# Substitutions in a minibinder against a C-type lectin domain-containing protein

The binder covers a surface near the N-terminus of its target, a C-type lectin domain-containing protein, where strands and their connecting loops offer both backbone edges and hydrophobic side chains.

Target sequence: MRANHLDNAFLMSVWKCCPEGWRPFQESCYYFSDDQMPWNESQQKCSGMGSQLVVINTEAEQEIQMKYRQNGINLYIGLQAQEAGQWRWADQTPYNVTAAFWRPGEPSDDPNELCVVIHHKTENLQNWNDVPCTTRSSRICETAAETL

The starting minibinder, 93 residues long: MLTKEQVEEQLDEIKETLKKYESKQVGVKGKGIEKEAYEKGMKELLKNLEELLSSGKVKPNDKIILFLFVSKDTMELIVNVPKKQYIFTQPLN

Co-folded model of the target and the binder:
Amino acid sequence: MRANHLDNAFLMSVWKCCPEGWRPFQESCYYFSDDQMPWNESQQKCSGMGSQLVVINTEAEQEIQMKYRQNGINLYIGLQAQEAGQWRWADQTPYNVTAAFWRPGEPSDDPNELCVVIHHKTENLQNWNDVPCTTRSSRICETAAETL
Amino acid sequence: MLTKEQVEEQLDEIKETLKKYESKQVGVKGKGIEKEAYEKGMKELLKNLEELLSSGKVKPNDKIILFLFVSKDTMELIVNVPKKQYIFTQPLN
């Protein structure tokens, strides 16, 4: 039986929770890693935590990485290509070029650069950079926040 | 802009829902937090929330998503409104 009259139908508010050490935003929880590894291992680490590499759909979500990232580290996101120019999100969300935050001049056409990091030296929201998937980098994991 | 009555109604609903959550929450006592300190901190965080709801920064149809993080040293209320997040922090002595 659904919760009584108070929940989602009549309230403008809802309580949610994230695992300890994860940062909340909207419906999701985000984990910013300290360790560095290639993209596939990064995705495996997120999966081991019941999560996945972050999928960024909005400017507000992109702003979260600027708020919580550490200086000097790149961060893998869940965007990967099978071939140059064929970007796909880890959760199969359709890639939308108008919602992307590439650095000027990116992505390159380099057939070896099929993974994406948030670039540590770029001080604005246009900070995605393609890199070889073997590049060692920290990561952002994302999971749905749990409703209480 | 929310009216005073709308703010009061939302605070009452938020407090009522929080009481249900707190009665189910295990571990607040186990974190070494005195009940009085928790209640004082919560009162201050709810005051911050009331000020936010009264500020004109939250509209009547906005969805608000609330997170509470409690440690032995701090309480943190995180309030998500459309496209923005507000963070209120209270030390626990």
């Amino acid at each position: 039986m659904r919760a009584n009259h108070l929940d989602n139908a009549f309230l403008m508010s809802v309580w949610k929770c994230c695992p300890e050490g994860w940062r909340p935003f909207q419906e999701s929880c985000y984990y910013f890693s300290d360790d560095q590894m290639p993209w596939n291992e990064s995705q495996q680490k997120c999966s081991g935590m019941g999560s996945q590499l972050v999928v960024i759909n909005t400017e507000a979500e992109q702003e979260i990485q600027m708020k919580y990232r550490q200086n000097g580290i790149n961060l893998y996101i869940g965007l990967q290509a099978q071939e140059a120019g064929q970007w796909r999100w880890a959760d199969q969300t359709p890639y939308n070029v108008t919602a992307a935050f590439w650095r000027p001049g990116e992505p390159s056409d380099d057939p070896n650069e099929l993974c994406v990091v948030i670039h540590h030296k770029t001080e604005n929201l246009q900070n995605w950079n393609d890199v070889p998937c073997t590049t060692r980098s920290s990561r952002i994991c994302e999971t749905a926040a749990e409703t209480l | 802009m929310l009216t005073k009555e709308q703010v009061e109604e939302q605070l009452d609903e938020i407090k009522e829902t929080l009481k249900k959550y707190e009665s189910k929450q295990v571990g607040v006592k186990g974190k070494g937090i005195e009940k009085e300190a928790y209640e004082k901190g919560m009162k201050e965080l709810l005051k911050n929330l009331e000020e936010l709801l009264s500020s004109g920064k939250v509209k009547p149809n906005d969805k608000i998503i609330l997170f509470l993080f409690v440690s032995k040293d701090t309480m943190e209320l995180i309030v998500n409104v459309p496209k923005k997040q507000y963070i209120f922090t209270q030390p626990l002595n």

The binder's first strand pairs with the target strand running from M12 to K16, and its first helix lies across target W15. Its second and third strands meet target P24, F25 and Q26. All structures and binding effects described here come from computation, and none has been measured in a laboratory.

Each mutant is made from, and compared with, the best design so far, called the parent.

## Y to D at position 21, L to M at position 68

This mutant scores far below the starting design, and the model cannot place it reliably. In the parent, helix residue Y21 rests against target L148, while strand residue L68 only grazes target W15. Aspartate is a poor partner for leucine, which may matter, but the two substitutions cannot be separated.

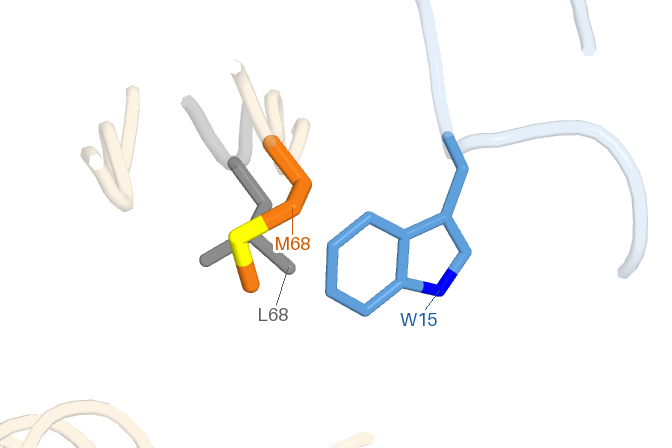
L to M at position 68 near target W15, with the old side chain gray, the new one orange and the target blue, as in all close-ups. Only one of the repeated predictions is pictured each time, with dashes for its possible hydrogen bonds; the discussion ignores those that don't recur across predictions.

## E to S at position 13, T to E at position 17, Q to N at position 85

By the model, this mutant is much less likely to bind, and its position on the target is uncertain. The parent's T17 lies on target W15, and its Q85 hydrogen-bonds to target K67 and the backbone of P24; E13 makes little contact. A charge against the tryptophan could be costly, as could asparagine's shorter reach.

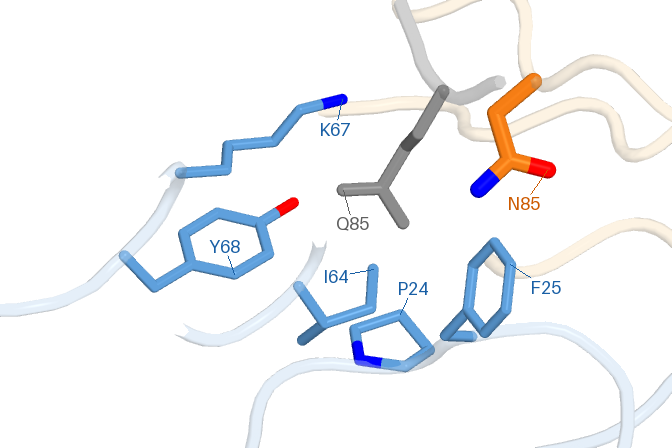
Q to N at position 85, with target P24, F25 and K67.

## I to V at position 14, F to M at position 69

The mutant scores above the parent. In the helix, V14 keeps the contact with target W15 but loses the one with S13. On the first strand, F69 sits against target C18 and P24, whereas M69 merely brushes W22. These thinner contacts do not explain the gain. Both substitutions carry forward.

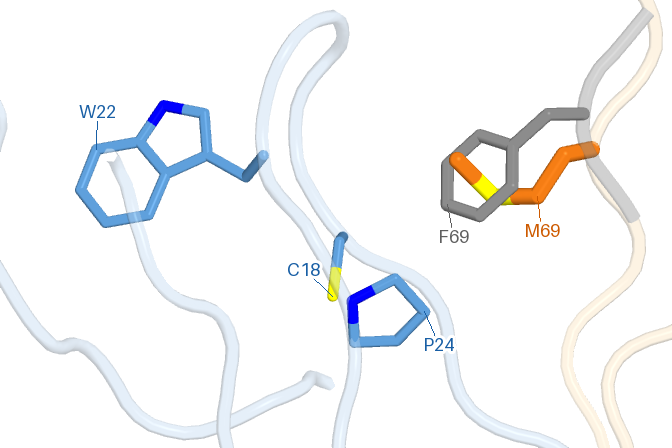
F to M at position 69, with target C18, W22 and P24.

## Y to H at position 21, F to Q at position 67

Binding is far less likely, by the model, and no dependable complex emerges. The parent's Y21 now only skims target L148, but its F67, on the first strand, nestles among target K16, C17, C18, P24 and A145. Polar glutamine probably fills this largely nonpolar site poorly, although the histidine may also contribute.

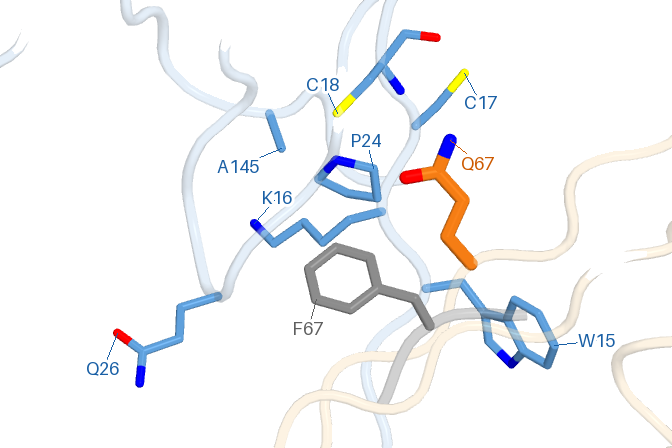
F to Q at position 67, with target K16, C17, C18, P24 and A145.

## L to N at position 68, K to E at position 72

The model rates this mutant more likely to bind than the parent. N68 grazes target W15 just as leucine does, and loop position 72 has no lasting contact with either side chain. Elsewhere, binder L2 and I64 gain packing against target L11, so the benefit may be indirect. This mutant becomes the parent.

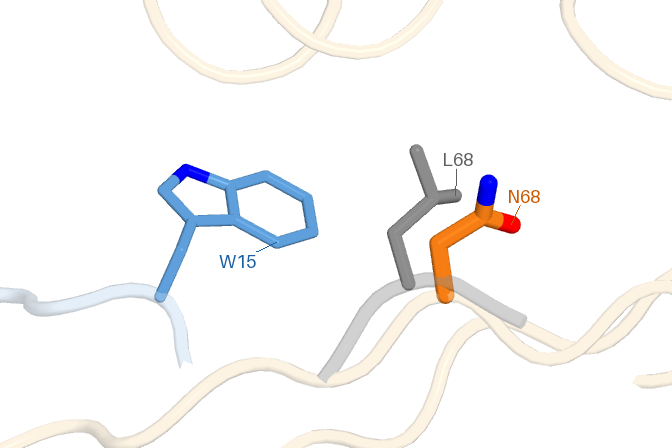
L to N at position 68, beside target W15.

## Y to F at position 21, L to A at position 66

This pair scores well below the parent, by a large margin, and yields no trustworthy placement. The parent's L66 bonds through its backbone to target V14 and K16 while its side chain presses on W15. Alanine could keep those bonds but would cover much less of the ring. At position 21, near target L148, only a hydroxyl is removed, though its effect is not isolated.

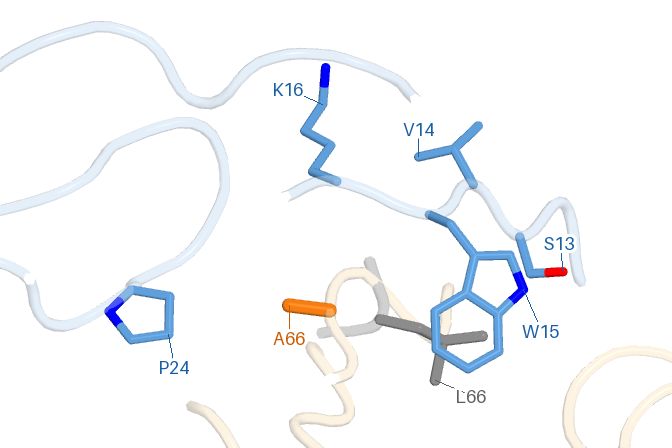
L to A at position 66, laid onto the parent's pose, with target V14, W15 and K16.

## E to V at position 76, V to F at position 81

The mutant is far less likely to bind, by the model, which finds no convincing fit. Both positions lie on the second strand, where the parent's E76 forms a salt bridge with target R23 and the backbone of V81 bonds to target Q26. Valine cannot pair with arginine's charge, and a bulky ring at 81 might disturb the strand.

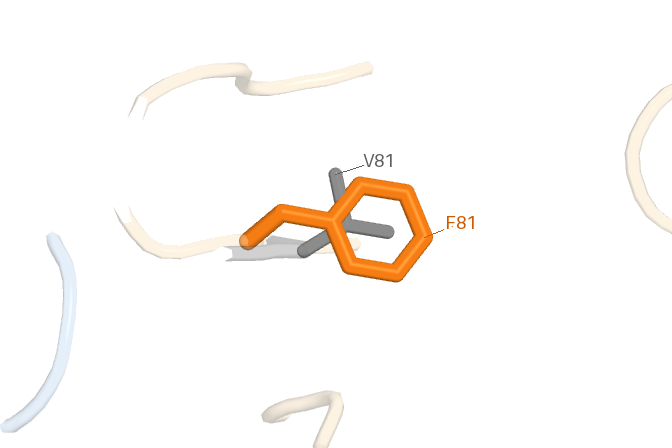
V to F at position 81, with no target residue close enough to be drawn.

## F to D at position 67, E to M at position 76

Here the mutant scores far below the parent, with its binding position unresolved. Aspartate replaces the ring that sits against target C18 and P24, and methionine removes the charge facing target R23. Burying a carboxylate and losing a salt bridge are both plausible costs.

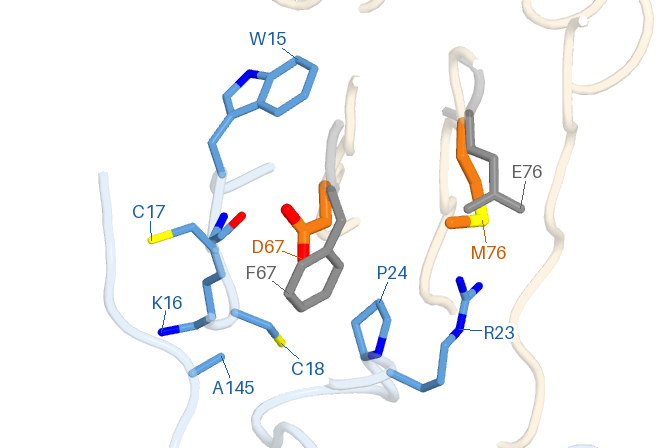
F to D at position 67 and E to M at position 76, laid onto the parent's pose, with target C18, R23 and P24.

## K to R at position 63, K to Y at position 84

By the model, this mutant is less likely to bind. On the first strand, R63 retains lysine's salt bridge with target E27 and adds packing on M12, but it also approaches the positive charge of target K16. On the third strand, Y84 turns a faint contact with target Q26 into a backbone hydrogen bond. Repulsion from K16 may outweigh these additions.

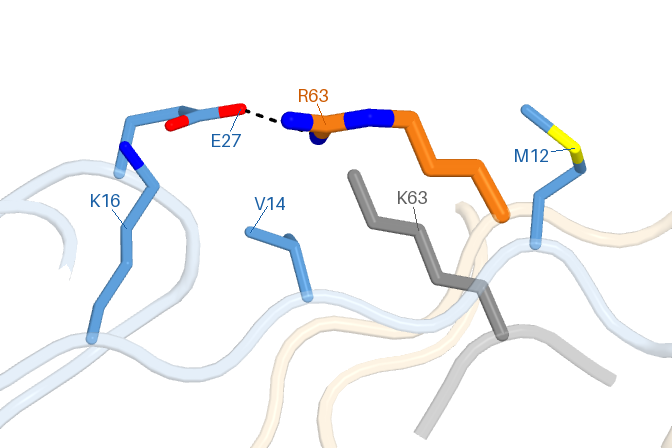
K to R at position 63, with target M12, K16 and E27.

## Y to L at position 21, I to M at position 64, L to F at position 66

The combination scores far below the parent. L21 packs against target L148, but the first strand loses the backbone bonds that positions 64 and 66 make with target M12, V14 and K16. M64 instead meets target Q26, and F66 leaves W15 for K16 and P24. Binder V81 also loses its bond to target Q26. The strand seems to have slipped from its pairing, so hydrophobic character alone is apparently not enough.

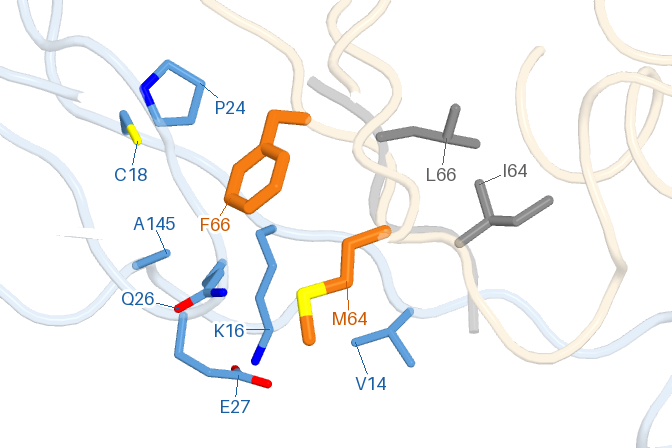
L to F at position 66 and I to M at position 64, with target K16, P24 and Q26.

## T to W at position 17, N to M at position 61

The model considers this mutant much less likely to bind and cannot settle its position. The parent's small T17 both touches and hydrogen-bonds to target W15, whereas loop residue N61 has no regular partner. A second tryptophan may crowd the space between the helix and the target's ring.

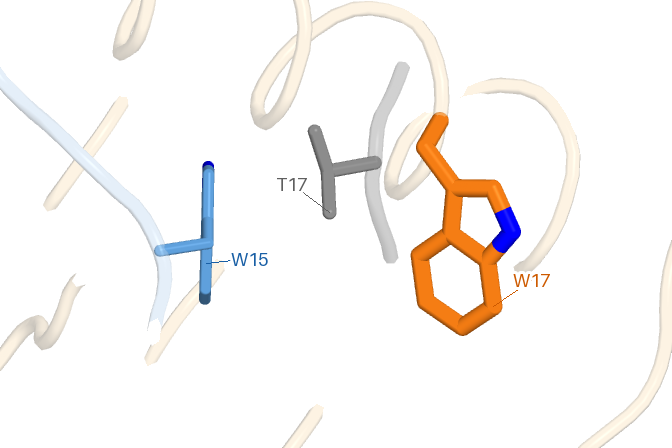
T to W at position 17, laid onto the parent's pose, beside target W15.

## Q to S at position 10, P to M at position 60

This mutant falls far below the parent in score. In the parent, helix residue Q10 lies against target L11 and hydrogen-bonds to S13, while loop residue P60 brushes target F10 and L11. Neither replacement holds a contact. The binder shifts, gaining packing between N68 and target W15 but losing contacts from T17, I64 and I65. Serine may be too short, and losing proline may loosen the loop.

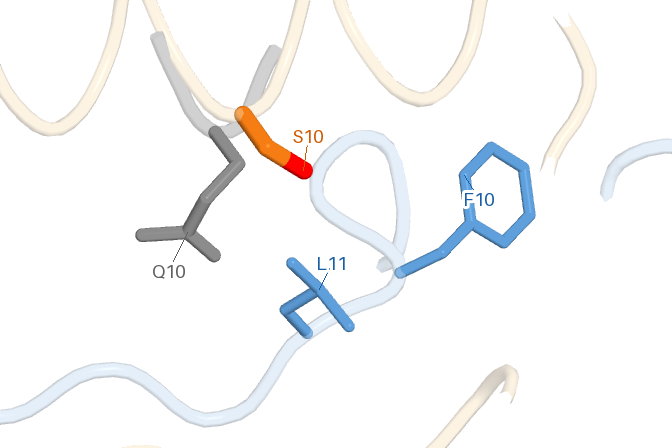
Q to S at position 10, with the old binder laid onto the new pose, near target F10 and L11.

## K to H at position 63, M to G at position 69, K to H at position 84

By the model, the chance of binding drops sharply. H63 touches target M12 and V14 but lacks the salt bridge to E27. G69 gives up the packing on target P24 that M69 makes in the current parent, and H84 loses a faint contact with Q26. Binder E76 also parts from target R23. New hydrogen bonds from binder E13 and D62 apparently do not compensate for losing both salt bridges and the packing.

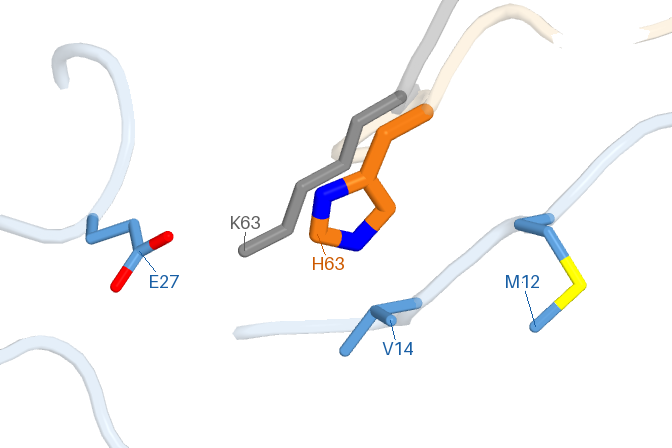
K to H at position 63, with target M12, V14 and E27.

## V to I at position 58, E to R at position 76, Q to N at position 85

The mutant scores far below the parent, and its modelled placement is unreliable. Loop residue V58 only just reaches target L11 in the parent. Arginine at 76 would face target R23 with a like charge, and asparagine at 85 shortens the side chain that lies on target F25 and bonds to the P24 backbone. Either could contribute to the drop.

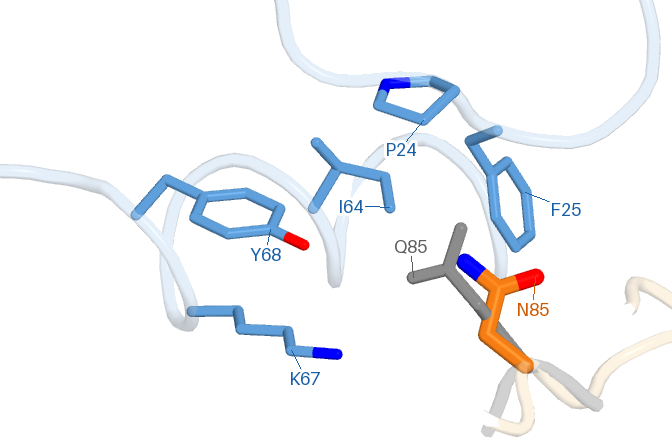
Q to N at position 85, with target P24 and F25.

## E to D at position 13, P to V at position 60

These substitutions make binding much less likely, by the model, and leave no clear docking position. In the current parent, E13 hydrogen-bonds to target W15. Aspartate keeps the charge but may not reach, and it favors helices less. Valine, meanwhile, removes proline's constraint from the loop beside target F10 and L11.

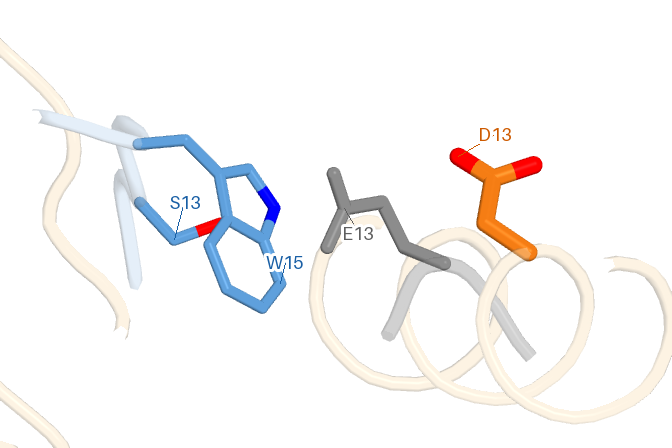
E to D at position 13, laid onto the parent's pose, with target S13 and W15.

## F to M at position 67, N to Y at position 68, L to Y at position 77

This mutant scores far below the parent and has no credible fit on the target. Methionine is nonpolar but lacks the flat ring that F67 sets against target C18 and P24. The parent's L77 packs on target W15 and its N68 lies at that ring's edge, so two tyrosines could overcrowd the site.

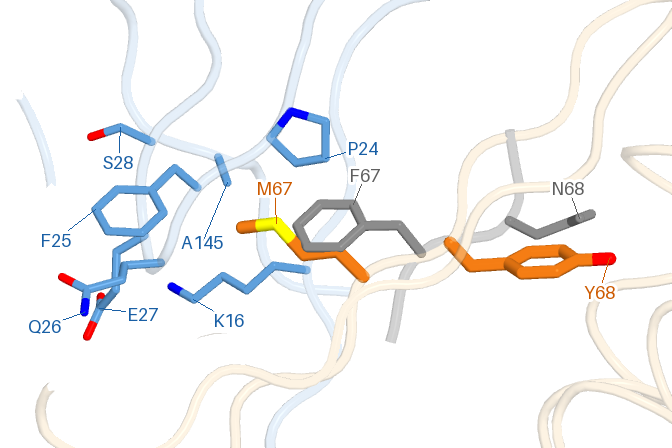
F to M at position 67 and N to Y at position 68, with target K16, P24 and A145.

## Q to K at position 10, D to Q at position 62, K to N at position 83

The mutant is more likely to bind than the parent, by the model. K10 keeps glutamine's contacts with target L11 and S13, adding packing on F10 and a hydrogen bond to the L11 backbone. Loop residue Q62 forms a backbone bond with target M12, which D62 barely reaches. N83, like the lysine, only brushes target Q26 and A60. Binder L2 moves from target L11 to F10, and T17 loses its hydrogen bond to W15. A fuller grip on the target's N-terminal loop may explain the gain, though no substitution can take sole credit. All three carry forward.

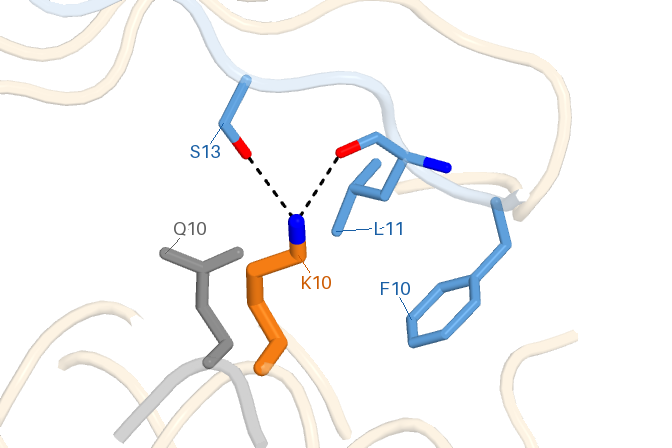
Q to K at position 10, with target F10, L11 and S13.

## Q to V at position 6, K to Y at position 63, E to M at position 76

Against the new parent, this mutant scores far lower, and the model cannot position it with confidence. The parent's Q6 rests on target F10, while K63 and E76 pair with target E27 and R23. Neutral replacements rule out both salt bridges, a plausible cause of the loss.

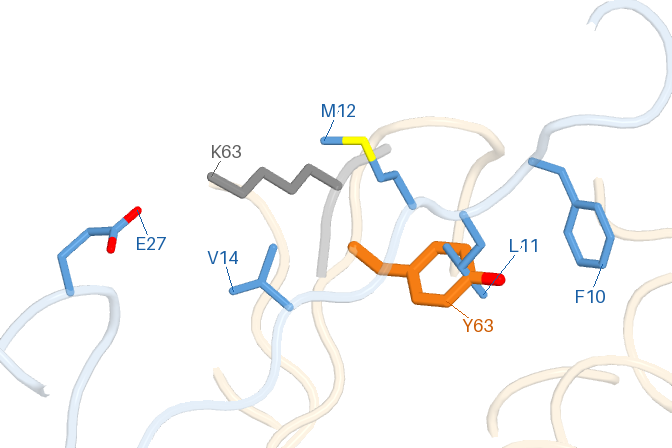
K to Y at position 63, laid onto the parent's pose, with target V14 and E27.

## What this target wants from a binder

The best design scores far above the start and has a confidently predicted interface. It carries K10, V14, Q62, N68, M69, E72 and N83.

Its sequence: MLTKEQVEEKLDEVKETLKKYESKQVGVKGKGIEKEAYEKGMKELLKNLEELLSSGKVKPNQKIILFNMVSEDTMELIVNVPNKQYIFTQPLN

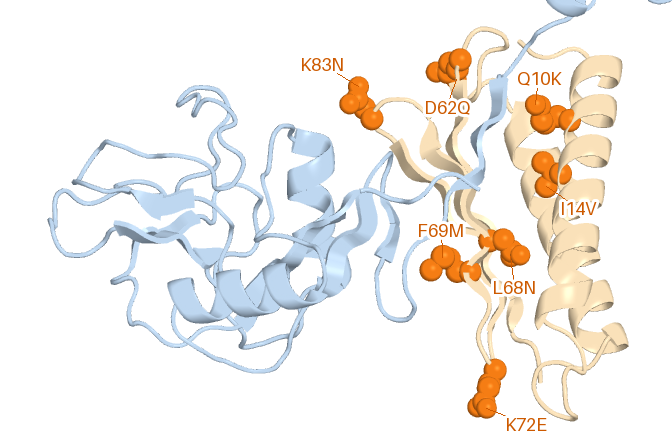
The final complex, with the target pale blue, the binder pale orange and side chains that differ from the start as orange spheres.

The predictions favor a binder that pairs its backbone with the target's, here through positions 60, 62, 64 and 66 against target L11, M12, V14 and K16. They favor surrounding target W15 with modest side chains, namely V14, T17, L18, L66 and L77, and setting the aromatic F67 against target C18 and P24, with M69 and I78 alongside.

At the edges, the favored partners are a long side chain such as K10 for target F10, L11 and S13, lysine at 63 for target E27, and glutamate at 76 for target R23. Binder N80, V81 and Q85 supply hydrogen bonds along target P24 to Q26. Binder Y21 and P60 also seem worth keeping, since every mutant replacing either scores far below its parent.

The predictions argue against extra bulk around target W15, polar replacements for binder F67, a positive charge too near target K16, and anything that breaks the salt bridges or strand pairing. Because every mutant combines substitutions, each of these preferences remains an inference.